Interviewer: What is the target, and where is the site?

Designer: It is a DUF6980 family protein from an unclassified Microbacterium, possibly a single domain. The site spans an acidic helix bearing Trp80, a loop around Leu93, and the stretch from Leu55 to Arg60. Every gain, loss or lack of change described here, like every structure, is computed rather than measured.

Interviewer: The target sequence is: MDENDVMVPGTDATDPHSCPMMSTMVADPRFAVRYTPRDRSYAIEERGDHAPGDLRVVQRIDFCPWCGERLPTDLSEQWWDAVDRVTGGAYELGDPLTSLPEQYRTDAWWRGRFDDEGNPVLGPEP

The starting nanobody, our first baseline, numbered sequentially along its chain, is: DVQLQESGGGLVQAGGSLRLSCAASGSPFINLPAGWWRQAPGKEREFVARITYHGRTKLADSVKGRFTISIDSAENTLALQMNRLKPEDTAVYYCFAANDGGYWGQGTQVTVSS

The two are predicted to dock like this:
């Protein structure tokens, strides 16, 4: 890999898929491919006219468009289970994420605790 | 922008059923967490039901066993099937879809008479 082709890794919890092109694309703000660490999901952002700061609809994807392999399964179901447990069911769709403990807004709550199919695994303490 | 439009509200006798639908302009529901909230006269808006990207559901305790939330993939709509309706279910029902914030529909009135 020459200097001009070096993929710049993410600054922390980089995406878990081992395709260099995917890692490059999710790190580049010019492209609408997104990785969301909180629930380990990959998506394409909807095109369209947006005011700065507007929320964008994403279209979840299950396969890497460059290498063709299945991406790690998103953890949105596991995230809801964890959030329901920690809040006693008080957090609902539409509530701000900032009302949750910080670990549930990042990959901290799941890192090392789930395999690529979303099944729990034994892992070291973070 | 996502715009949401509810339909299916109306007047129904207690014990009856209604099916609410919500269509999103330009975007399929299967790619957003989505749900229903309601607001009765003089009360705060309250959660009714939600469905996740993978189809898992949660319903408020007050409607469990009577209401069902689903996505109709053929019609690309979010639905709320409401059975055994009670007068206390009378409210404006709002469709909601979100990533981080949210998009609210305009609401549809449901009135349950005794």
């Amino acid at each position: 890999m020459d200097e001009n082709d070096v993929m710049v890794p993410g600054t922390d919890a980089t995406d878990p898929h081992s395709c260099p092109m995917m890692s490059t694309m999710v790190a580049d703000p010019r492209f609408a491919v997104r990785y969301t660490p909180r629930d380990r999901s990959y998506a394409i952002e909807e095109r369209g006219d947006h005011a700065p700061g507007d929320l964008r609809v994403v279209q979840r994807i299950d396969f890497c468009p460059w290498c063709g392999e299945r991406l790690p399964t998103d953890l949105s179901e596991q995230w809801w289970d964890a959030v329901d447990r920690v809040t006693g069911g008080a957090y609902e769709l539409g509530d701000p994420l900032t009302s949750l403990p910080e670990q549930y807004r990042t990959d901290a709550w799941w890192r090392g605790r789930f395999d690529d199919e979303g099944n729990p695994v034994l892992g070291p303490e973070p | 922008d996502v715009q949401l439009q509810e339909s299916g509200g109306g007047l129904v006798q207690a014990g009856g059923s209604l099916r609410l639908s919500c269509a999103a302009s330009g975007s399929p529901f299967i790619n957003l967490p989505a749900g229903w909230w309601r607001q009765a006269p003089g009360k705060e808006r309250e959660f009714v039901a939600r469905i996740t990207y993978h189809g898992r559901t949660k319903l408020a305790d007050s409607v469990k066993g009577r209401f069902t939330i689903s996505i109709d993939s053929a019609e690309n709509t979010l639905a709320l099937q409401m059975n055994r309706l009670k007068p206390e279910d009378t409210a404006v029902y709002y469709c909601f879809a979100a990533n981080d914030g949210g998009y609210w529909g305009q609401g549809t009135q449901v009135t349950v008479s005794s």

What do Arg50Leu in CDR2 and Tyr103Phe in CDR3 do?

Designer: Together they are predicted to be damaging. Arg50 lies against the target's Trp80 and Leu93 and salt-bridges its Asp84, while Tyr103 hydrogen-bonds to its Leu55 backbone. Both polar groups go, and the variant cannot be placed reliably.

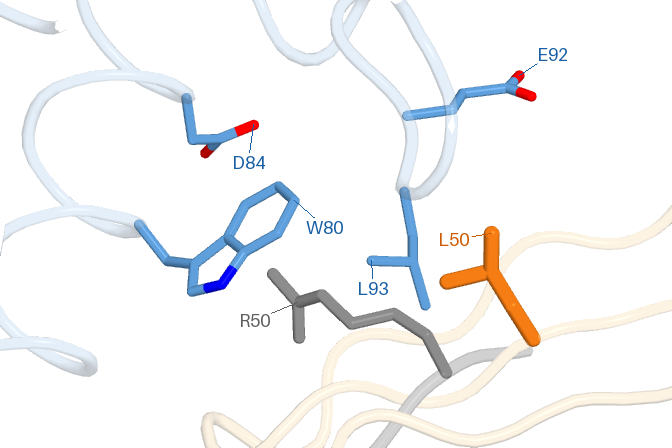
Arg50Leu near target Trp80, Asp84 and Leu93, with the old side chain gray, the new orange and the target blue. The close-ups each come from a single predicted structure, whose polar contacts are dashed; only those that persist from model to model count as bonds in the text.

Interviewer: And Tyr103Pro alone?

Designer: It is predicted to be tolerated, leaving the baseline unchanged. Nonpolar contact with the target's Leu55 replaces the hydrogen bond, which therefore seems dispensable.

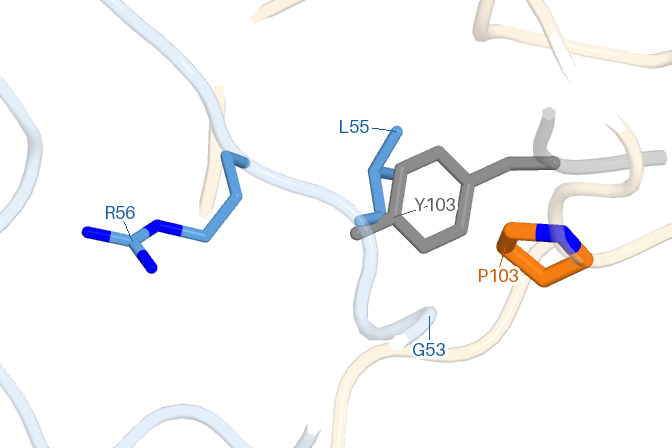
Tyr103Pro beside target Leu55.

Interviewer: What about Arg50Met with Lys58Thr, in CDR2?

Designer: This variant is less likely to bind, by the model, and its position is uncertain. Lys58 salt-bridges the target's Asp84 and Glu92 and hydrogen-bonds to its Gly89 backbone. Removing two positive charges plausibly weakens the match to this acidic patch.

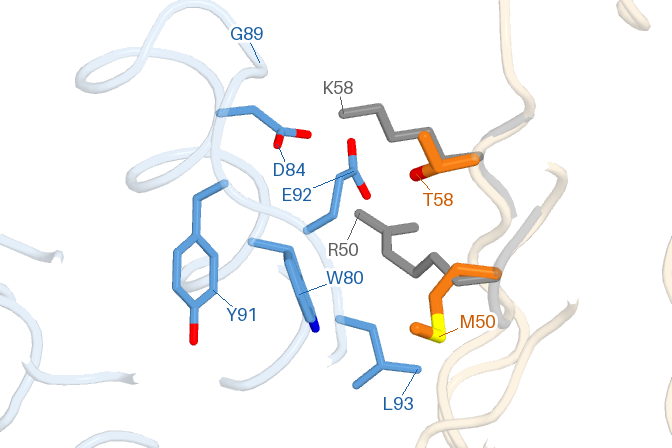
Arg50Met and Lys58Thr, laid onto the earlier pose, near target Asp84 and Glu92.

Interviewer: Arg50Lys, Arg56Lys and, in CDR3, Gly101Leu?

Designer: The combination is predicted to be damaging, with no dependable pose. The binder's Arg56 salt-bridges the target's Glu77 and Asp81, and Gly101 grazes its Leu55. Charge is preserved, so side-chain shape may matter.

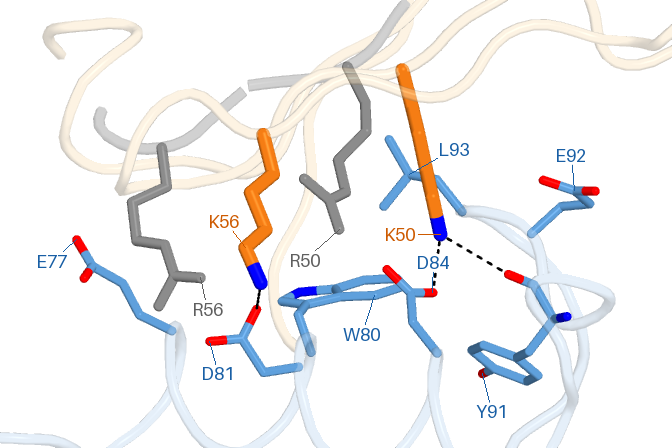
Arg50Lys and Arg56Lys near target Glu77, Asp81 and Asp84.

Interviewer: How does Pro28Ser in CDR1 fare?

Designer: It is predicted to be tolerated, but is not kept. Proline only brushes the target's Gln59, and serine makes no lasting contact. Elsewhere, the binder's Asp100 gains a salt bridge to target Arg38, without evident benefit.

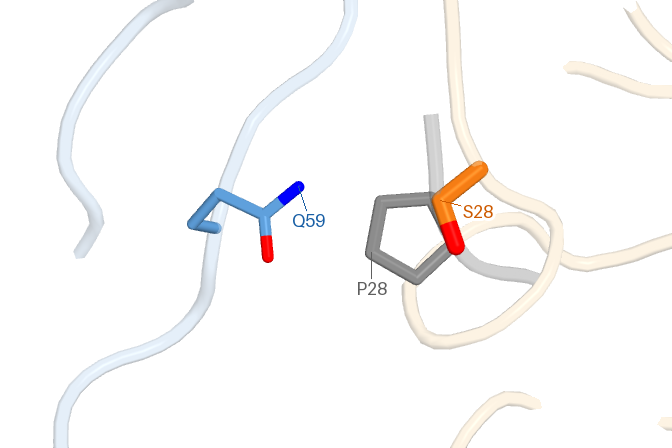
Pro28Ser near target Gln59.

Interviewer: Ala34Thr in CDR1, with Thr52Asn and Arg56Asn in CDR2?

Designer: By the model, binding is less likely, and no clear pose emerges. Ala34 skims the target's Leu93, while Thr52 hydrogen-bonds to its Glu77 and rests against its Trp80. Losing the binder's Arg56 salt bridges is one possible cause.

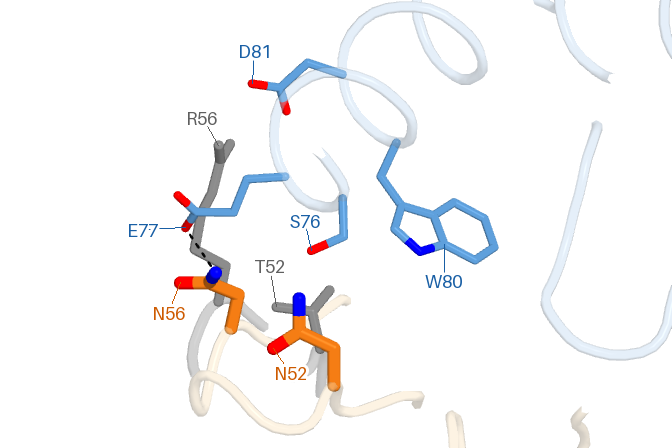
Arg56Asn and Thr52Asn near target Glu77, Trp80 and Asp81.

Interviewer: Gly102Val, in CDR3?

Designer: That is predicted to be damaging, and leaves the placement unresolved. Glycine's faint contact with target Leu55 doesn't explain it; perhaps the loop needs its small size or flexibility.

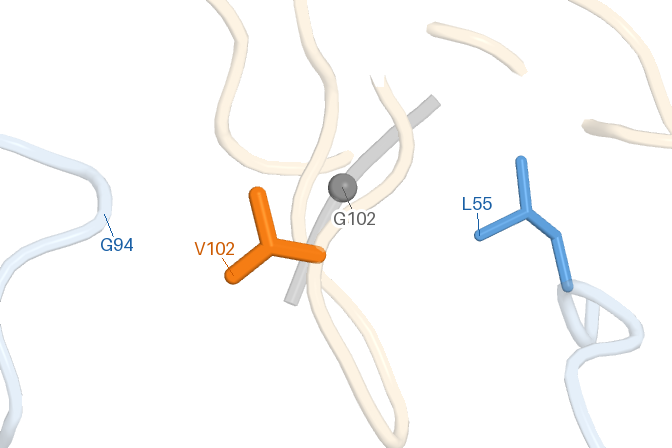
Gly102Val near target Leu55 and Gly94.

Interviewer: Asn99Asp with Tyr103Ile, in CDR3?

Designer: The pair is predicted to be advantageous and becomes the baseline. Position 99 gives up a hydrogen bond to the target's Arg56 backbone and sits loosely near its Arg38 and Arg60, where negative charge may suit. Ile103 makes nonpolar contact with target Leu55. Either could be responsible.

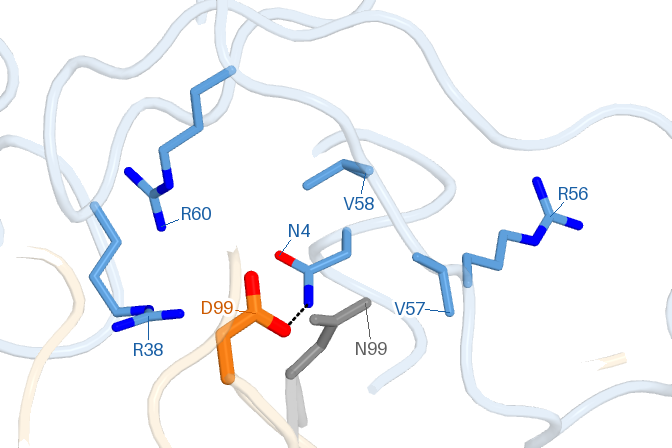
Asn99Asp near target Arg38, Arg56 and Arg60.

Interviewer: Arg50Lys, Asp100Asn and Gly101Ala?

Designer: This variant is less likely to bind, by the model, and has no trustworthy pose. Asp100 and Gly101 hardly meet the target, whereas Arg50 now bridges both its Asp84 and Glu92. Lysine may not reproduce that, though the substitution isn't isolated.

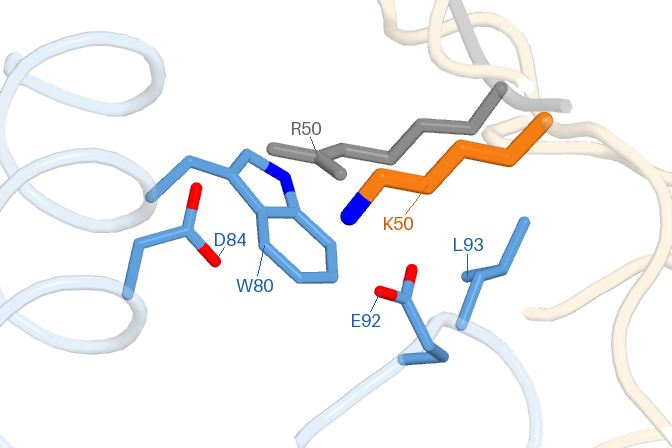
Arg50Lys near target Asp84 and Glu92.

Interviewer: Arg56Leu by itself?

Designer: It is predicted to be damaging. The salt bridges to target Glu77 and Asp81 disappear, and leucine scarcely reaches Glu77. The acidic helix appears to want a positive partner.

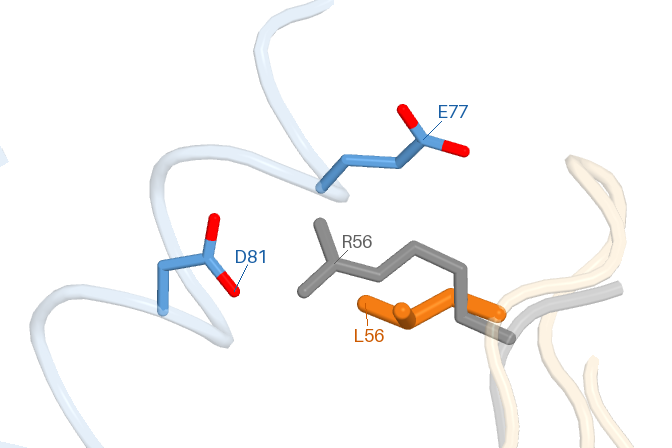
Arg56Leu near target Glu77 and Asp81.

Interviewer: Pro28Glu, His54Leu in CDR2, and the reversion Ile103Tyr?

Designer: Binding is far less likely, by the model, with no settled pose. Leucine cannot make the histidine's hydrogen bond to target Asp74, but the contacts with target Gln59 and Leu55 may suffer too.

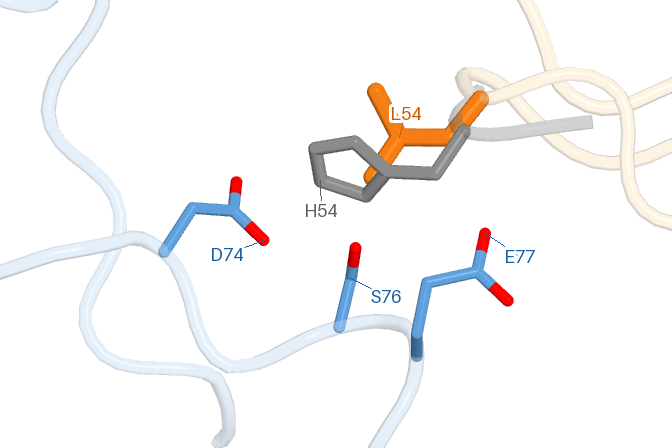
His54Leu near target Asp74, Ser76 and Glu77.

Interviewer: Leu32Phe in CDR1, with Thr52Val?

Designer: They are predicted to be damaging. Position 32 shifts from the target's Val57 to its Leu55. Valine keeps contact with target Trp80 but lacks the hydroxyl that bonds to its Glu77. Either change could account for the drop.

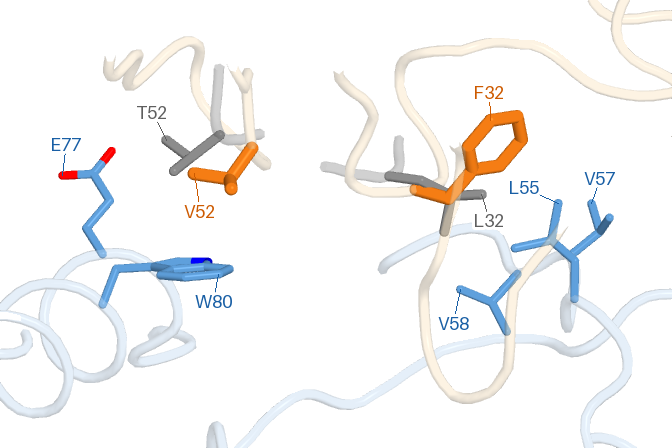
Thr52Val and Leu32Phe near target Leu55, Val57, Glu77 and Trp80.

Interviewer: Arg56Lys alone?

Designer: The substitution is predicted to be tolerated, and the baseline stays. Lysine still lies against target Glu77 and salt-bridges Asp81, though the bridge to Glu77 goes. Compared with leucine, this suggests charge is what counts.

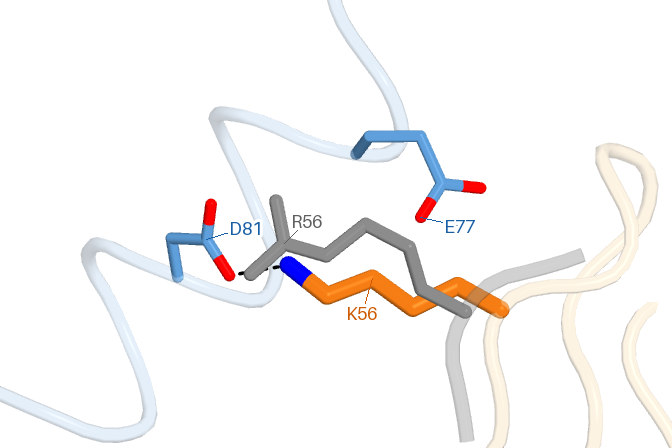
Arg56Lys near target Glu77 and Asp81.

Interviewer: And Lys58Asn?

Designer: It is predicted to be severely damaging, and the binder has no credible placement. Short, neutral asparagine cannot salt-bridge target Asp84 and Glu92, so the lysine looks like an anchor.

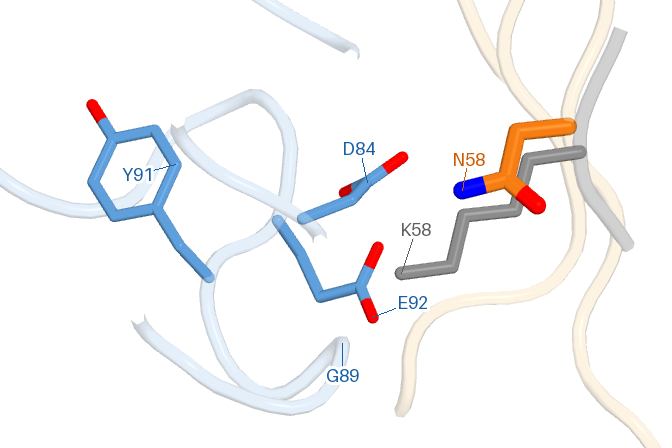
Lys58Asn near target Asp84, Gly89 and Glu92.

Interviewer: Lys58Leu, with Ala97Leu and Gly102Asp in CDR3?

Designer: By the model, this variant is much less likely to bind, and its pose is again unreliable. Losing the lysine's salt bridges could suffice, though enlarging two small residues that brush target Leu55 may contribute.

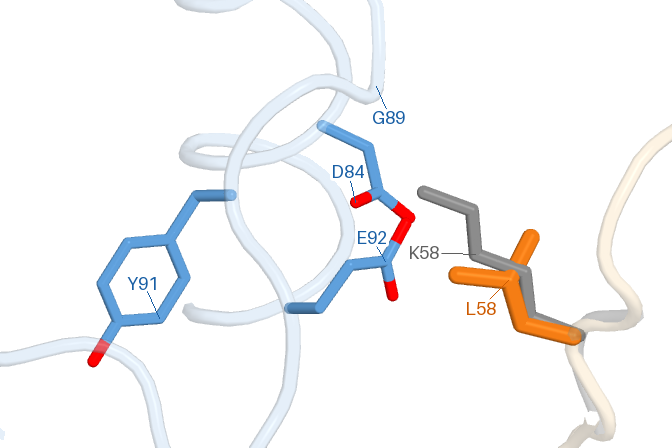
Lys58Leu, laid onto the earlier pose, near target Asp84 and Glu92.

Interviewer: What does Asp100Tyr do?

Designer: It is predicted to be advantageous and is carried forward. Aspartate only skims target Leu97. Tyrosine lies against the target's Arg34, Thr36, Arg56 and Val58, hydrogen-bonds to Thr36, and forms a backbone-to-backbone bond with that Arg56. This added contact apparently outweighs losing the bridge from binder Arg50 to target Glu92.

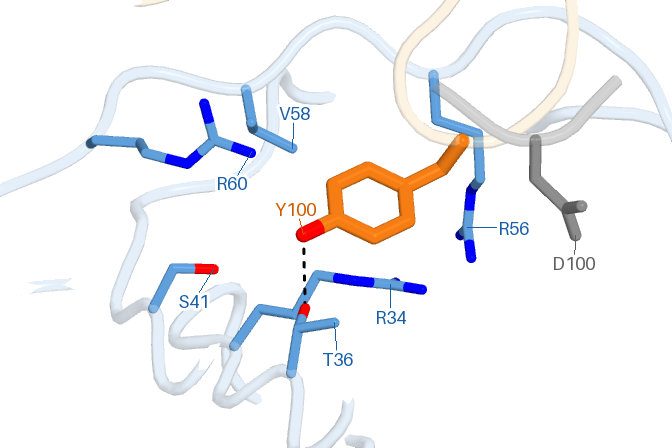
Asp100Tyr, with the old binder laid onto the new pose, near target Arg34, Thr36, Arg56 and Val58.

Interviewer: Pro33Asp, Tyr53Arg and Ala98Gln, one in each CDR?

Designer: This variant is more likely to bind, by the model, and becomes the baseline. Position 33 trades contact with target Leu93 for a hydrogen bond to its Trp80. Gln98 keeps contact with target Leu93 and adds a bond to its Gly94 backbone. Arg53, like the tyrosine, lies against target Arg60, now with possible repulsion. The binder's Arg50 also regains its bridge to target Glu92. The new bonds may help, but no substitution can be credited alone.

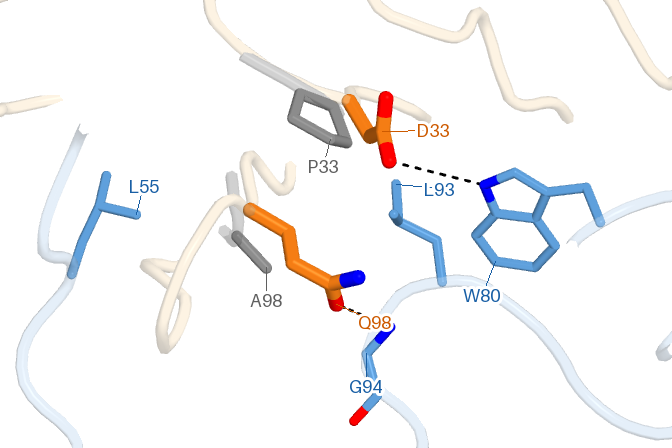
Ala98Gln and Pro33Asp near target Trp80, Leu93 and Gly94.

Interviewer: Phe96Pro, Tyr100Glu and Gly102Ala, all in CDR3?

Designer: They are predicted to be strongly damaging. Position 96 keeps contact with target Leu93 but loses Gly94, which Ala102 just brushes. Glu100 salt-bridges target Arg34 and Arg38, yet the tyrosine's contacts vanish, and the binder's Leu32 and Asp99 leave target Val57. New salt bridges seemingly cannot replace the lost fit.

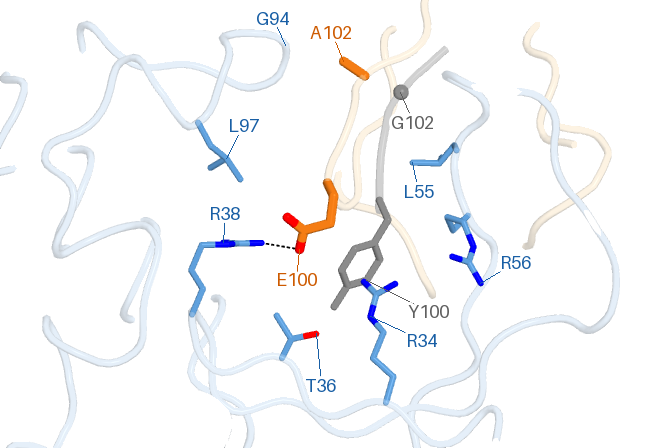
Tyr100Glu and Gly102Ala near target Arg34, Thr36, Arg38 and Gly94.

Interviewer: Which design comes out best?

Designer: The one carrying Pro33Asp, Tyr53Arg, Ala98Gln, Asn99Asp, Asp100Tyr and Tyr103Ile. By the model, it is far more likely to bind than the start, though confidence in its interface is moderate.

Its sequence is: DVQLQESGGGLVQAGGSLRLSCAASGSPFINLDAGWWRQAPGKEREFVARITRHGRTKLADSVKGRFTISIDSAENTLALQMNRLKPEDTAVYYCFAQDYGGIWGQGTQVTVSS

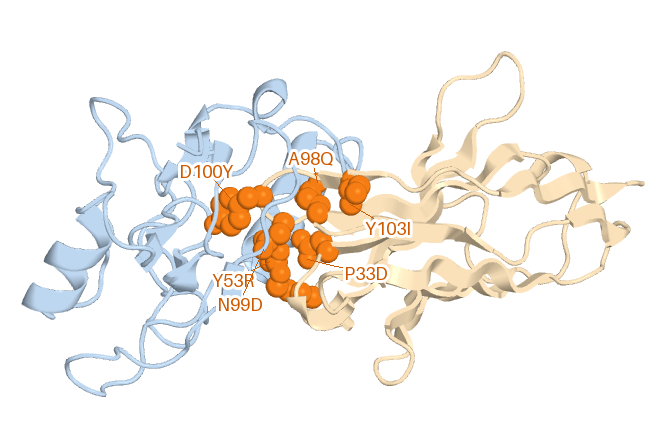
The final complex, target pale blue and binder pale orange, with side chains that differ from the start as orange spheres.

Interviewer: So what does this target want from a binder?

Designer: The predictions favor positive charge in CDR2, facing the target's acidic residues: lysine at 58, arginine or lysine at 56, and probably arginine at 50, which is never changed alone. In CDR3 they favor tyrosine at 100, against the target's strands, and glycine at 102.

With less certainty, they support hydrogen-bonding side chains at binder positions 33, 52, 54 and 98, aspartate at 99 near target Arg60, and nonpolar contacts from 96 to target Leu93 and from 103 to target Leu55. They argue against neutralizing the CDR2 charges, adding bulk at 102, or giving up close aromatic contact for salt bridges.